Student: The target is a ferredoxin, a small iron-sulfur electron carrier, or possibly one domain of it, and the binder is a nanobody. Both are numbered sequentially along the chain, without an antibody scheme.

Target sequence: MTHFVTDKCIKCKYTDCVEVCPVDCFYEGKNMLVINPDECIDCGVCIPECPVDAIVTDDSTKDIQDLGDELLTSEQKTFRLFYNINAEYSKKWPQITAKKQPLDTAEEYKEKKDKSIHFNENVEQSNADDY

Starting nanobody: QVQLQESGGGLVQAGGSLRLSCAASGTTVSLDSMGWYRQAPGKQREWVAGIKKSGSLIYADFVKGRFTISRDNAKNTVFLQMNSLKPEDTAVYYCNRHEPGGSLDDAPWGKGTQVTVSS

In silico complex, binder last:
Amino acid sequence: MTHFVTDKCIKCKYTDCVEVCPVDCFYEGKNMLVINPDECIDCGVCIPECPVDAIVTDDSTKDIQDLGDELLTSEQKTFRLFYNINAEYSKKWPQITAKKQPLDTAEEYKEKKDKSIHFNENVEQSNADDY
Amino acid sequence: QVQLQESGGGLVQAGGSLRLSCAASGTTVSLDSMGWYRQAPGKQREWVAGIKKSGSLIYADFVKGRFTISRDNAKNTVFLQMNSLKPEDTAVYYCNRHEPGGSLDDAPWGKGTQVTVSS
């Protein structure tokens, strides 16, 4: 069982979860984070750290990957979408290993629902400390 | 080749303390994220505590306040100080490192060190 980041992270990116990840399996896009499912060790410590509860286990989402849309609730469709987004973009986006300031839009979007329409595949300009 | 040698386990009464050591060779403990893991018979290996490359310390909820991870870079060694031990802490304890991009399933595991806590 691994974890993934849902649309609740979009336009917020509080990044508290990054600080507590013992294996640094978070990757950073322009307006959300994603988890690399191959690197995650299933420790669960990131879940309570997210102010918007964006991180969930992949437990039930794996079981719905092959089901048709007519068999899924709206939430299940969103979870399936973001489960797959995490797997794909954790291989494309740069790693984030340190907490950063939330996005300027975070407080505005903190409690907004159904933010998947704002998904942005582009990367943030990184200022990671590597040399 | 990376080699990790755990030591310091033993039999201790509940409420007691032990200090585990993880001596590393073929890697430098200050350059990697290091962690302690444990496995009880018939259970999956579970993460206990970690020290990130940055020096940040992270603990599983079931050990918070009782265990302390540290490292001594001069000795290339990571430690786990275990206080207020409970019978449910009985397990084989392992250390390991996390390489960027690496999976724990592919990591080289040592023999571990047995910790047994009697009631």

What is the site like?

Tutor: It is mostly loops, plus a short helical stretch at Val18 to Val20. The target offers nonpolar Val20, Pro22, Val23, Ile41 and Val45 among acidic Glu19, Asp24, Asp38 and Glu39. Every structure and binding effect we discuss is predicted by computation, not measured.

Student: How does the nanobody sit there?

Tutor: Its framework Trp47 covers target Pro22, Ile41, Cys43 and Val45. From CDR2, Lys52 forms a salt bridge with Asp24 and hydrogen bonds to the Val18 and Cys21 backbone, while Ile58 lies against Val20 and Pro22. From CDR3, His98 meets Val23, the Gly101 backbone bonds to Glu39, and Leu104 rests on Ile41. Each round edits the nanobody and is compared with the reference, the best design so far.

Student: What does Ser33Ala/Lys52Ser do?

Tutor: It ranks worse, so the start remains the reference. Ala33 in CDR1 gains packing on target Val23, and the binder's Lys53 and Ser56 find new contacts. But Ser52 is short and uncharged, and gives up the lysine's salt bridge and backbone bonds. That loss is the likely cost, though the edits aren't separated.

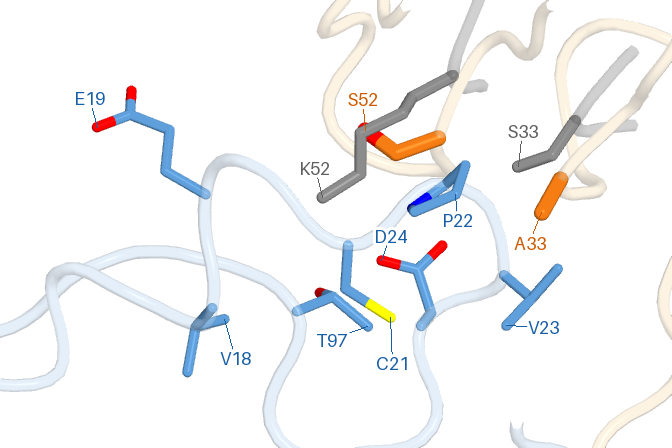
Ser33Ala/Lys52Ser near target Val18, Cys21, Val23 and Asp24, with old side chains gray, new ones orange and target residues blue. The close-ups each come from a single predicted structure, whose polar contacts are dashed; only those that persist from model to model count as bonds in the text.

Student: And Asp32Tyr/Ser56Ile/Pro100Lys?

Tutor: Predicted affinity is higher, and this becomes the reference. In CDR2, Ile56 packs against target Glu19, which serine only grazed. In CDR3, Lys100 reaches target Gln95, where proline had no lasting contact. Position 32 stays off the target. Added packing and a less negative binder could both suit this acidic site, but no single edit can take the credit.

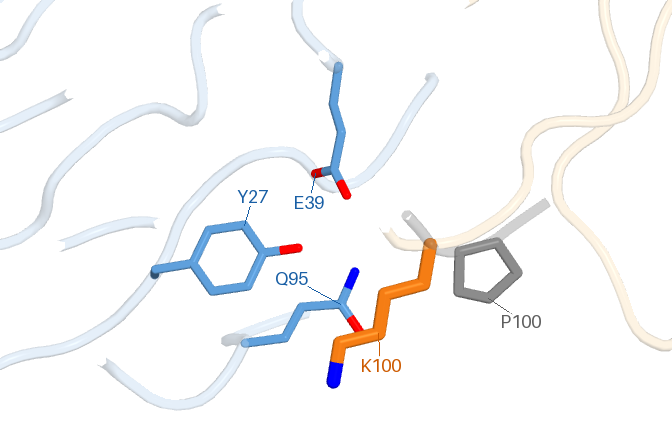
Pro100Lys with target Tyr27, Glu39 and Gln95.

Student: What happens with Leu104Gly?

Tutor: It ranks far worse. Glycine has no side chain to cover target Ile41, and the binder's Gly101 also loses its bond to Glu39. The leucine probably both buries nonpolar surface and steadies CDR3.

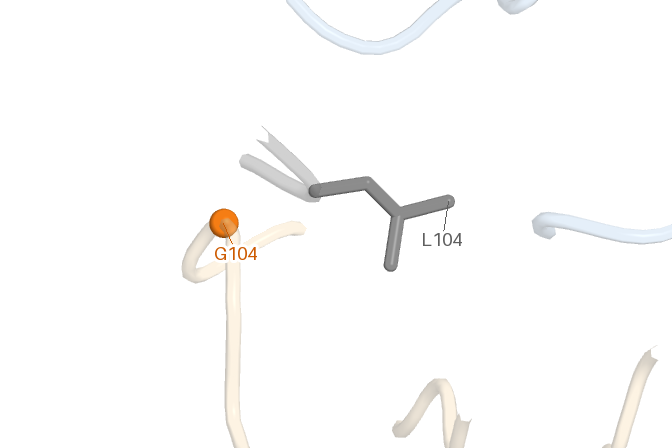
Leu104Gly, with the old binder laid onto the new pose and no target residue near enough to draw.

Student: How about Lys52Phe?

Tutor: Predicted affinity is much lower, and no reliable binding arrangement emerges. In the reference, the lysine bonds to the backbone of target Val18, Glu19 and Cys21 and pairs with Asp24. An aromatic ring offers those oxygens neither charge nor a hydrogen-bond donor, which plausibly explains the drop.

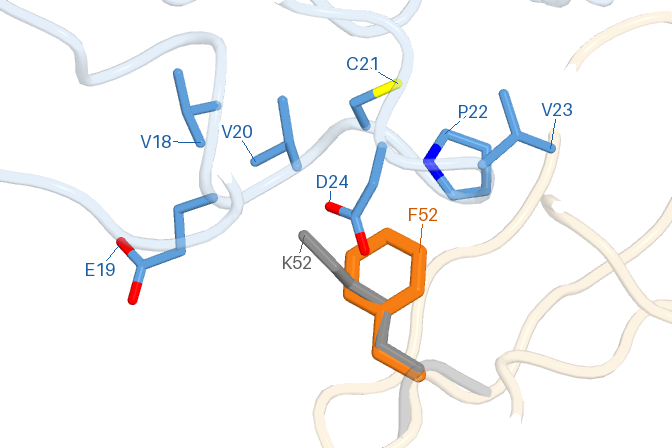
Lys52Phe, laid onto the earlier design's pose, with target Val18, Glu19, Cys21 and Asp24.

Student: What about Lys100Asn?

Tutor: That is computed to be unfavorable. Asparagine makes a hydrogen bond to target Gln95 in place of the lysine's packing. Lysine's length or positive charge seems to be worth more than this bond, which has to compete with water.

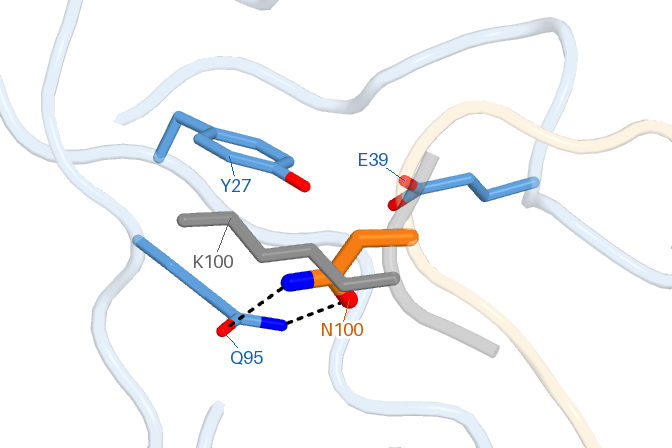
Lys100Asn beside target Tyr27, Glu39 and Gln95.

Student: And His98Thr/Lys100Gln/Ser103Asn, all in CDR3?

Tutor: The variant ranks far worse and cannot be placed on the target with confidence. It replaces the histidine that lay on target Val23, the lysine on Gln95 and a serine that just brushed Asp38. Without a dependable structure, the blame can't be divided.

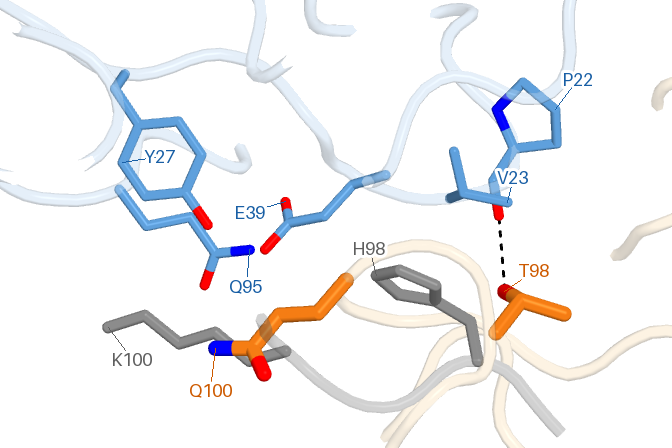
His98Thr and Lys100Gln with target Pro22, Val23, Glu39 and Gln95.

Student: How does Ser33Thr/Lys100Pro fare?

Tutor: Its predicted affinity is much lower. Thr33 improves on serine's glancing contacts, packing on target Pro22 and bonding to Asp24. However, the restored Pro100 hardly reaches Gln95, and two binder hydrogen bonds disappear: Lys52 to the target's Glu19 backbone, and Gly101 to Glu39. Those losses may outweigh the local gain.

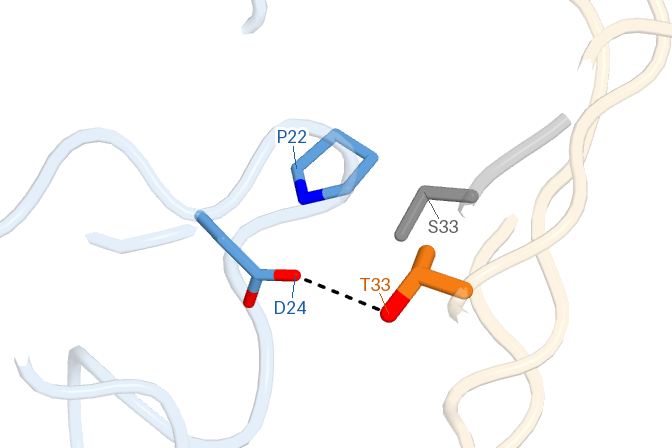
Ser33Thr next to target Pro22 and Asp24.

Student: What comes of Ile58Tyr/Gly102Asn?

Tutor: It is computed to be strongly unfavorable, with no trustworthy pose. Ile58 fitted against target Val20 and Pro22, where tyrosine may be too bulky. Gly102 only skimmed Asp38 and Glu39, but replacing it could alter the loop, so either edit may be responsible.

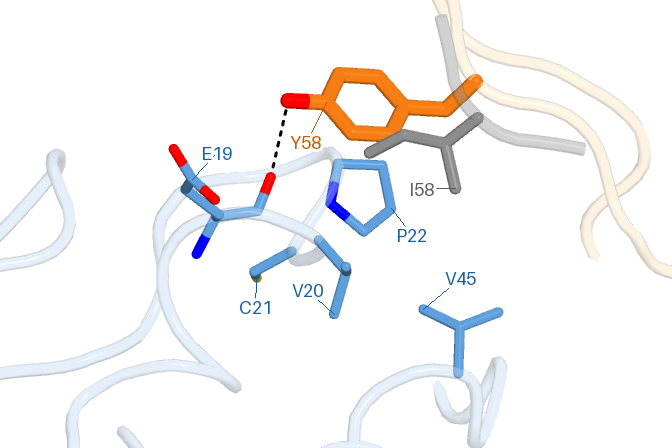
Ile58Tyr with target Val20, Pro22 and Val45.

Student: And Lys52Ile?

Tutor: It ranks far worse, and the complex is again uncertain. Isoleucine is smaller than phenylalanine but just as unable to pair with target Asp24 or bond to the nearby backbone. That points to missing polar chemistry rather than bulk alone.

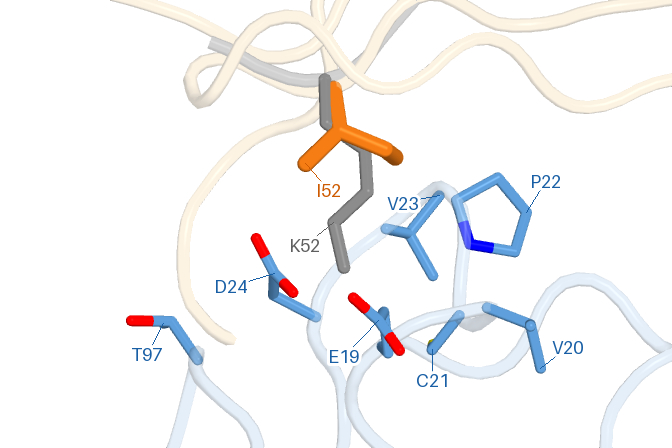
Lys52Ile, laid onto the earlier design's pose, near target Glu19, Cys21 and Asp24.

Student: What does Ser33Asn/Lys52Tyr give?

Tutor: Much lower predicted affinity, with no convincing placement. Tyrosine has a hydroxyl, but it cannot reproduce the lysine's salt bridge to target Asp24 and three backbone bonds. This fits the other edits at 52, so we learn little about asparagine at 33.

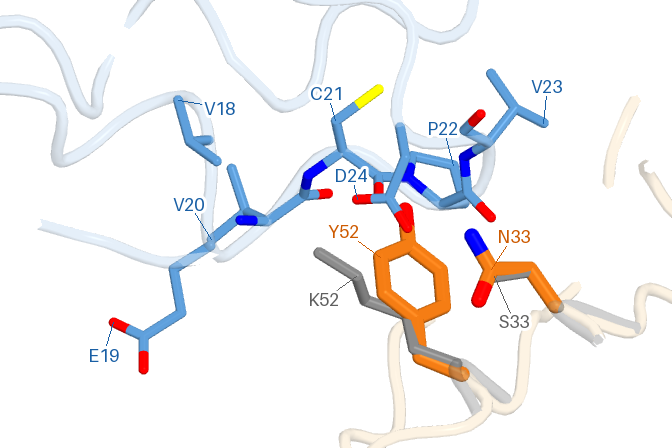
Ser33Asn/Lys52Tyr, laid onto the earlier design's pose, with target Val18, Cys21, Pro22 and Asp24.

Student: What about His98Val?

Tutor: The edit is computed to be very unfavorable. Valine packs on target Pro22 instead of Val23, and the surrounding contacts shift. The binder's Lys100 leaves Gln95 for a salt bridge with Glu39, while Gly101 loses its bond to Glu39 and Lys52 its bond to Val18. Histidine appears to help hold the interface in register, and the new salt bridge doesn't compensate.

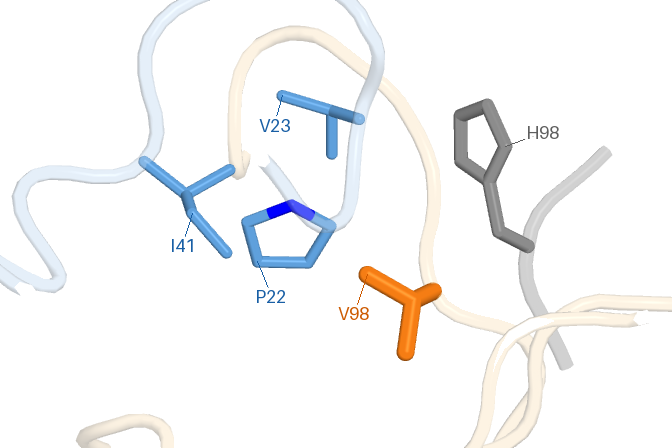
His98Val, with the old binder laid onto the new pose, near target Pro22, Val23 and Ile41.

Student: And Ile56Met/His98Arg?

Tutor: This ranks worse. Arg98 keeps the packing on target Val23 and adds a bond to the Glu39 backbone, and the binder's Ser33 and Ile58 gain contacts too. Yet Met56 makes only slight contact with Glu19, and Lys100 comes away from Gln95. The lost packing may be the cost, though both edits remain suspects.

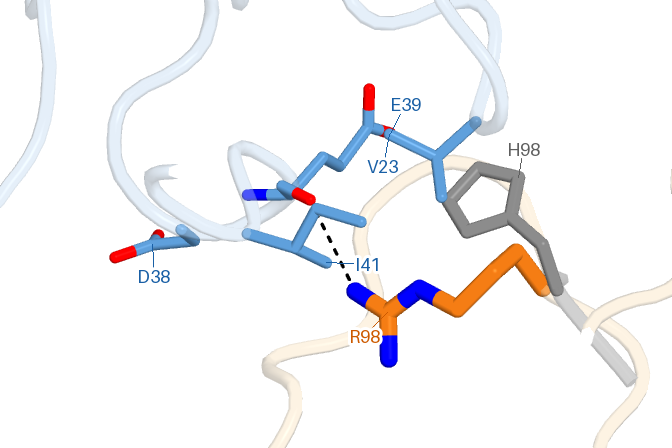
His98Arg among target Val23, Asp38, Glu39 and Ile41.

Student: How does Leu31Asp/Gly102Lys do?

Tutor: It is computed to be favorable and becomes the reference. The contacts don't explain why: position 31 in CDR1 has no lasting contact before or after, and Lys102 merely skims target Asp38 and Glu39, as glycine did. Longer-range attraction to those acids is possible, but neither edit is isolated.

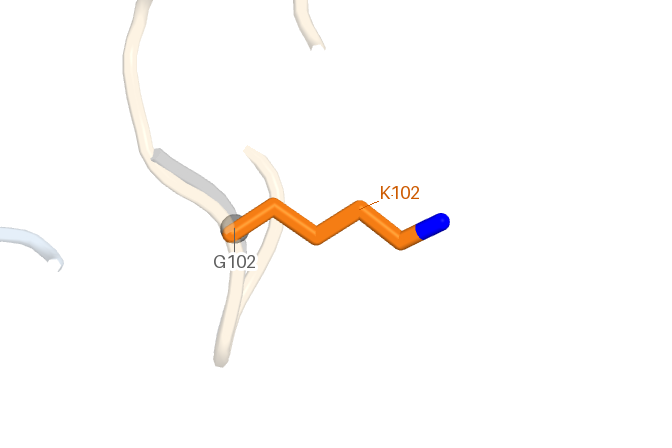
Gly102Lys, with no target residue within drawing range.

Student: What about Lys52Arg/Ile56Ser/Lys102Gly?

Tutor: Predicted affinity is lower. Arg52 retains the lysine's polar contacts and adds a salt bridge to target Glu19 and a bond to the Thr97 backbone. Meanwhile Ser56 gives up the packing on Glu19, and Gly102 removes a positive charge near Asp38 and Glu39. Those two reversions could hide a benefit, so arginine itself remains an open question.

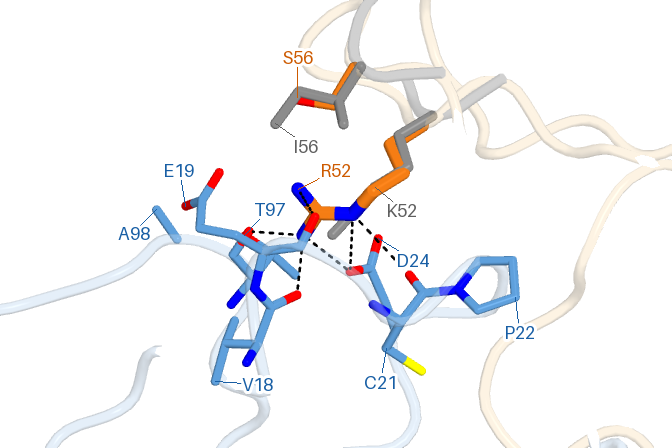
Lys52Arg and Ile56Ser with target Val18, Glu19, Cys21, Asp24 and Thr97.

Student: And Lys102Pro/Ser103Asn?

Tutor: It ranks far worse. Both positions lose their faint contact with the target's Asp38 region. The binder's His98 also loses its bond to the Val23 backbone and its packing on Glu39, and Gly101 no longer bonds to Glu39. The pair probably reshapes CDR3, perhaps through proline's restricted backbone.

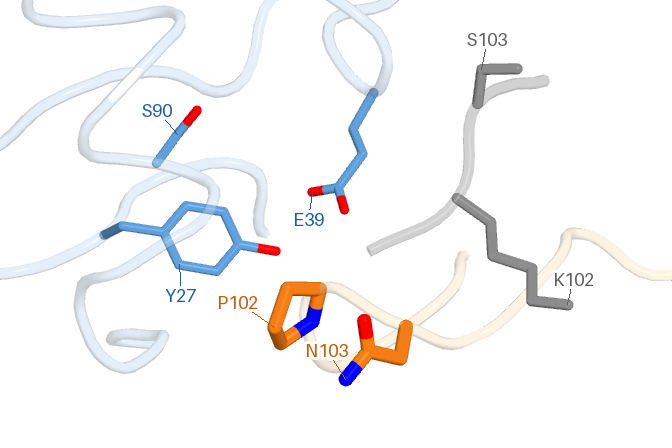
Lys102Pro/Ser103Asn, with the old binder laid onto the new pose, near target Tyr27, Glu39 and Ser90.

Student: What does Ser33Pro do?

Tutor: Predicted affinity is higher, making this the reference. Where serine only brushed target Pro22 and Asp24, proline packs on Val23, although the binder's Lys52 loses its contacts with Cys21. A nonpolar ring suits valine and may also stiffen CDR1. Ala33 reached Val23 too, but any benefit could have been masked by the accompanying Lys52Ser.

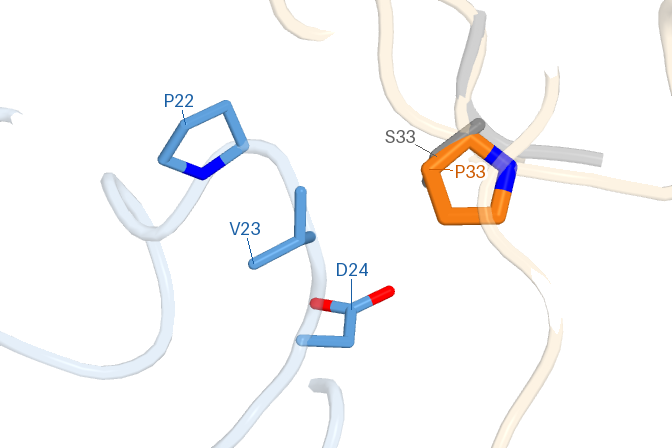
Ser33Pro beside target Pro22, Val23 and Asp24.

Student: And Ile58Met/Gly101Arg/Ser103Gln?

Tutor: That is computed to be strongly unfavorable, and no pose is dependable. Methionine replaces the branched side chain on target Val20 and Pro22, and glutamine lengthens a residue near Asp38. Arginine might seem suited to Glu39, but Gly101 bonds to it through the backbone and may leave no room for a side chain. The three effects can't be separated.

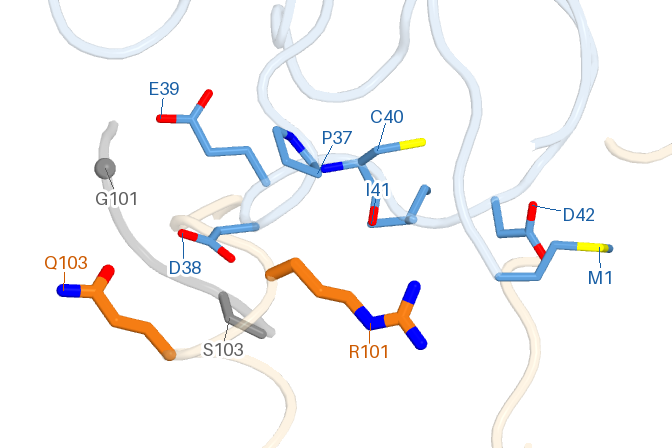
Gly101Arg and Ser103Gln, laid onto the earlier design's pose, with target Asp38, Glu39 and Ile41.

Student: Which design comes out best overall?

Tutor: The one carrying Leu31Asp/Asp32Tyr/Ser33Pro/Ser56Ile/Pro100Lys/Gly102Lys. It ranks far better than the start, and its predicted interface is moderately confident.

Final nanobody: QVQLQESGGGLVQAGGSLRLSCAASGTTVSDYPMGWYRQAPGKQREWVAGIKKSGILIYADFVKGRFTISRDNAKNTVFLQMNSLKPEDTAVYYCNRHEKGKSLDDAPWGKGTQVTVSS

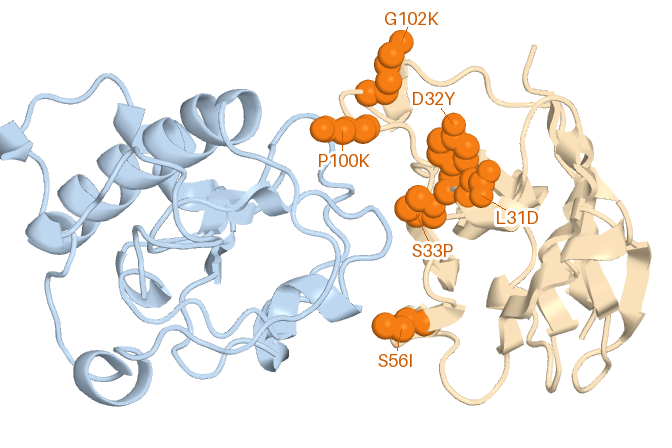
The whole final complex, with the target pale blue, the binder pale orange and side chains that differ from the start as orange spheres.

Student: So what does this target want from a binder?

Tutor: The predictions favor a positive, hydrogen-bonding side chain at binder position 52, where lysine pairs with target Asp24 and bonds to the Val18, Glu19 and Thr97 backbone. They favor nonpolar cover around it: Pro33 on Val23, Ile56 on Glu19, Ile58 on Val20 and Pro22, and Leu104 on Ile41. Single edits support the choices at 33, 52 and 104, while the evidence for the isoleucines comes from combinations. Trp47 spans the target's nonpolar patch but is never varied.

In CDR3, they favor His98 against target Val23 and Glu39, Lys100 along Tyr27 and Gln95, and the Gly101 backbone bond to Glu39, whose loss repeatedly accompanies a large predicted drop. The individual contributions of the binder's Asp31, Tyr32 and Lys102 are unresolved.

They argue against uncharged residues at 52, valine at 98, asparagine at 100, glycine at 104 and edits that distort CDR3. A new hydrogen bond or salt bridge is no guarantee of higher predicted affinity when existing contacts are lost along the way.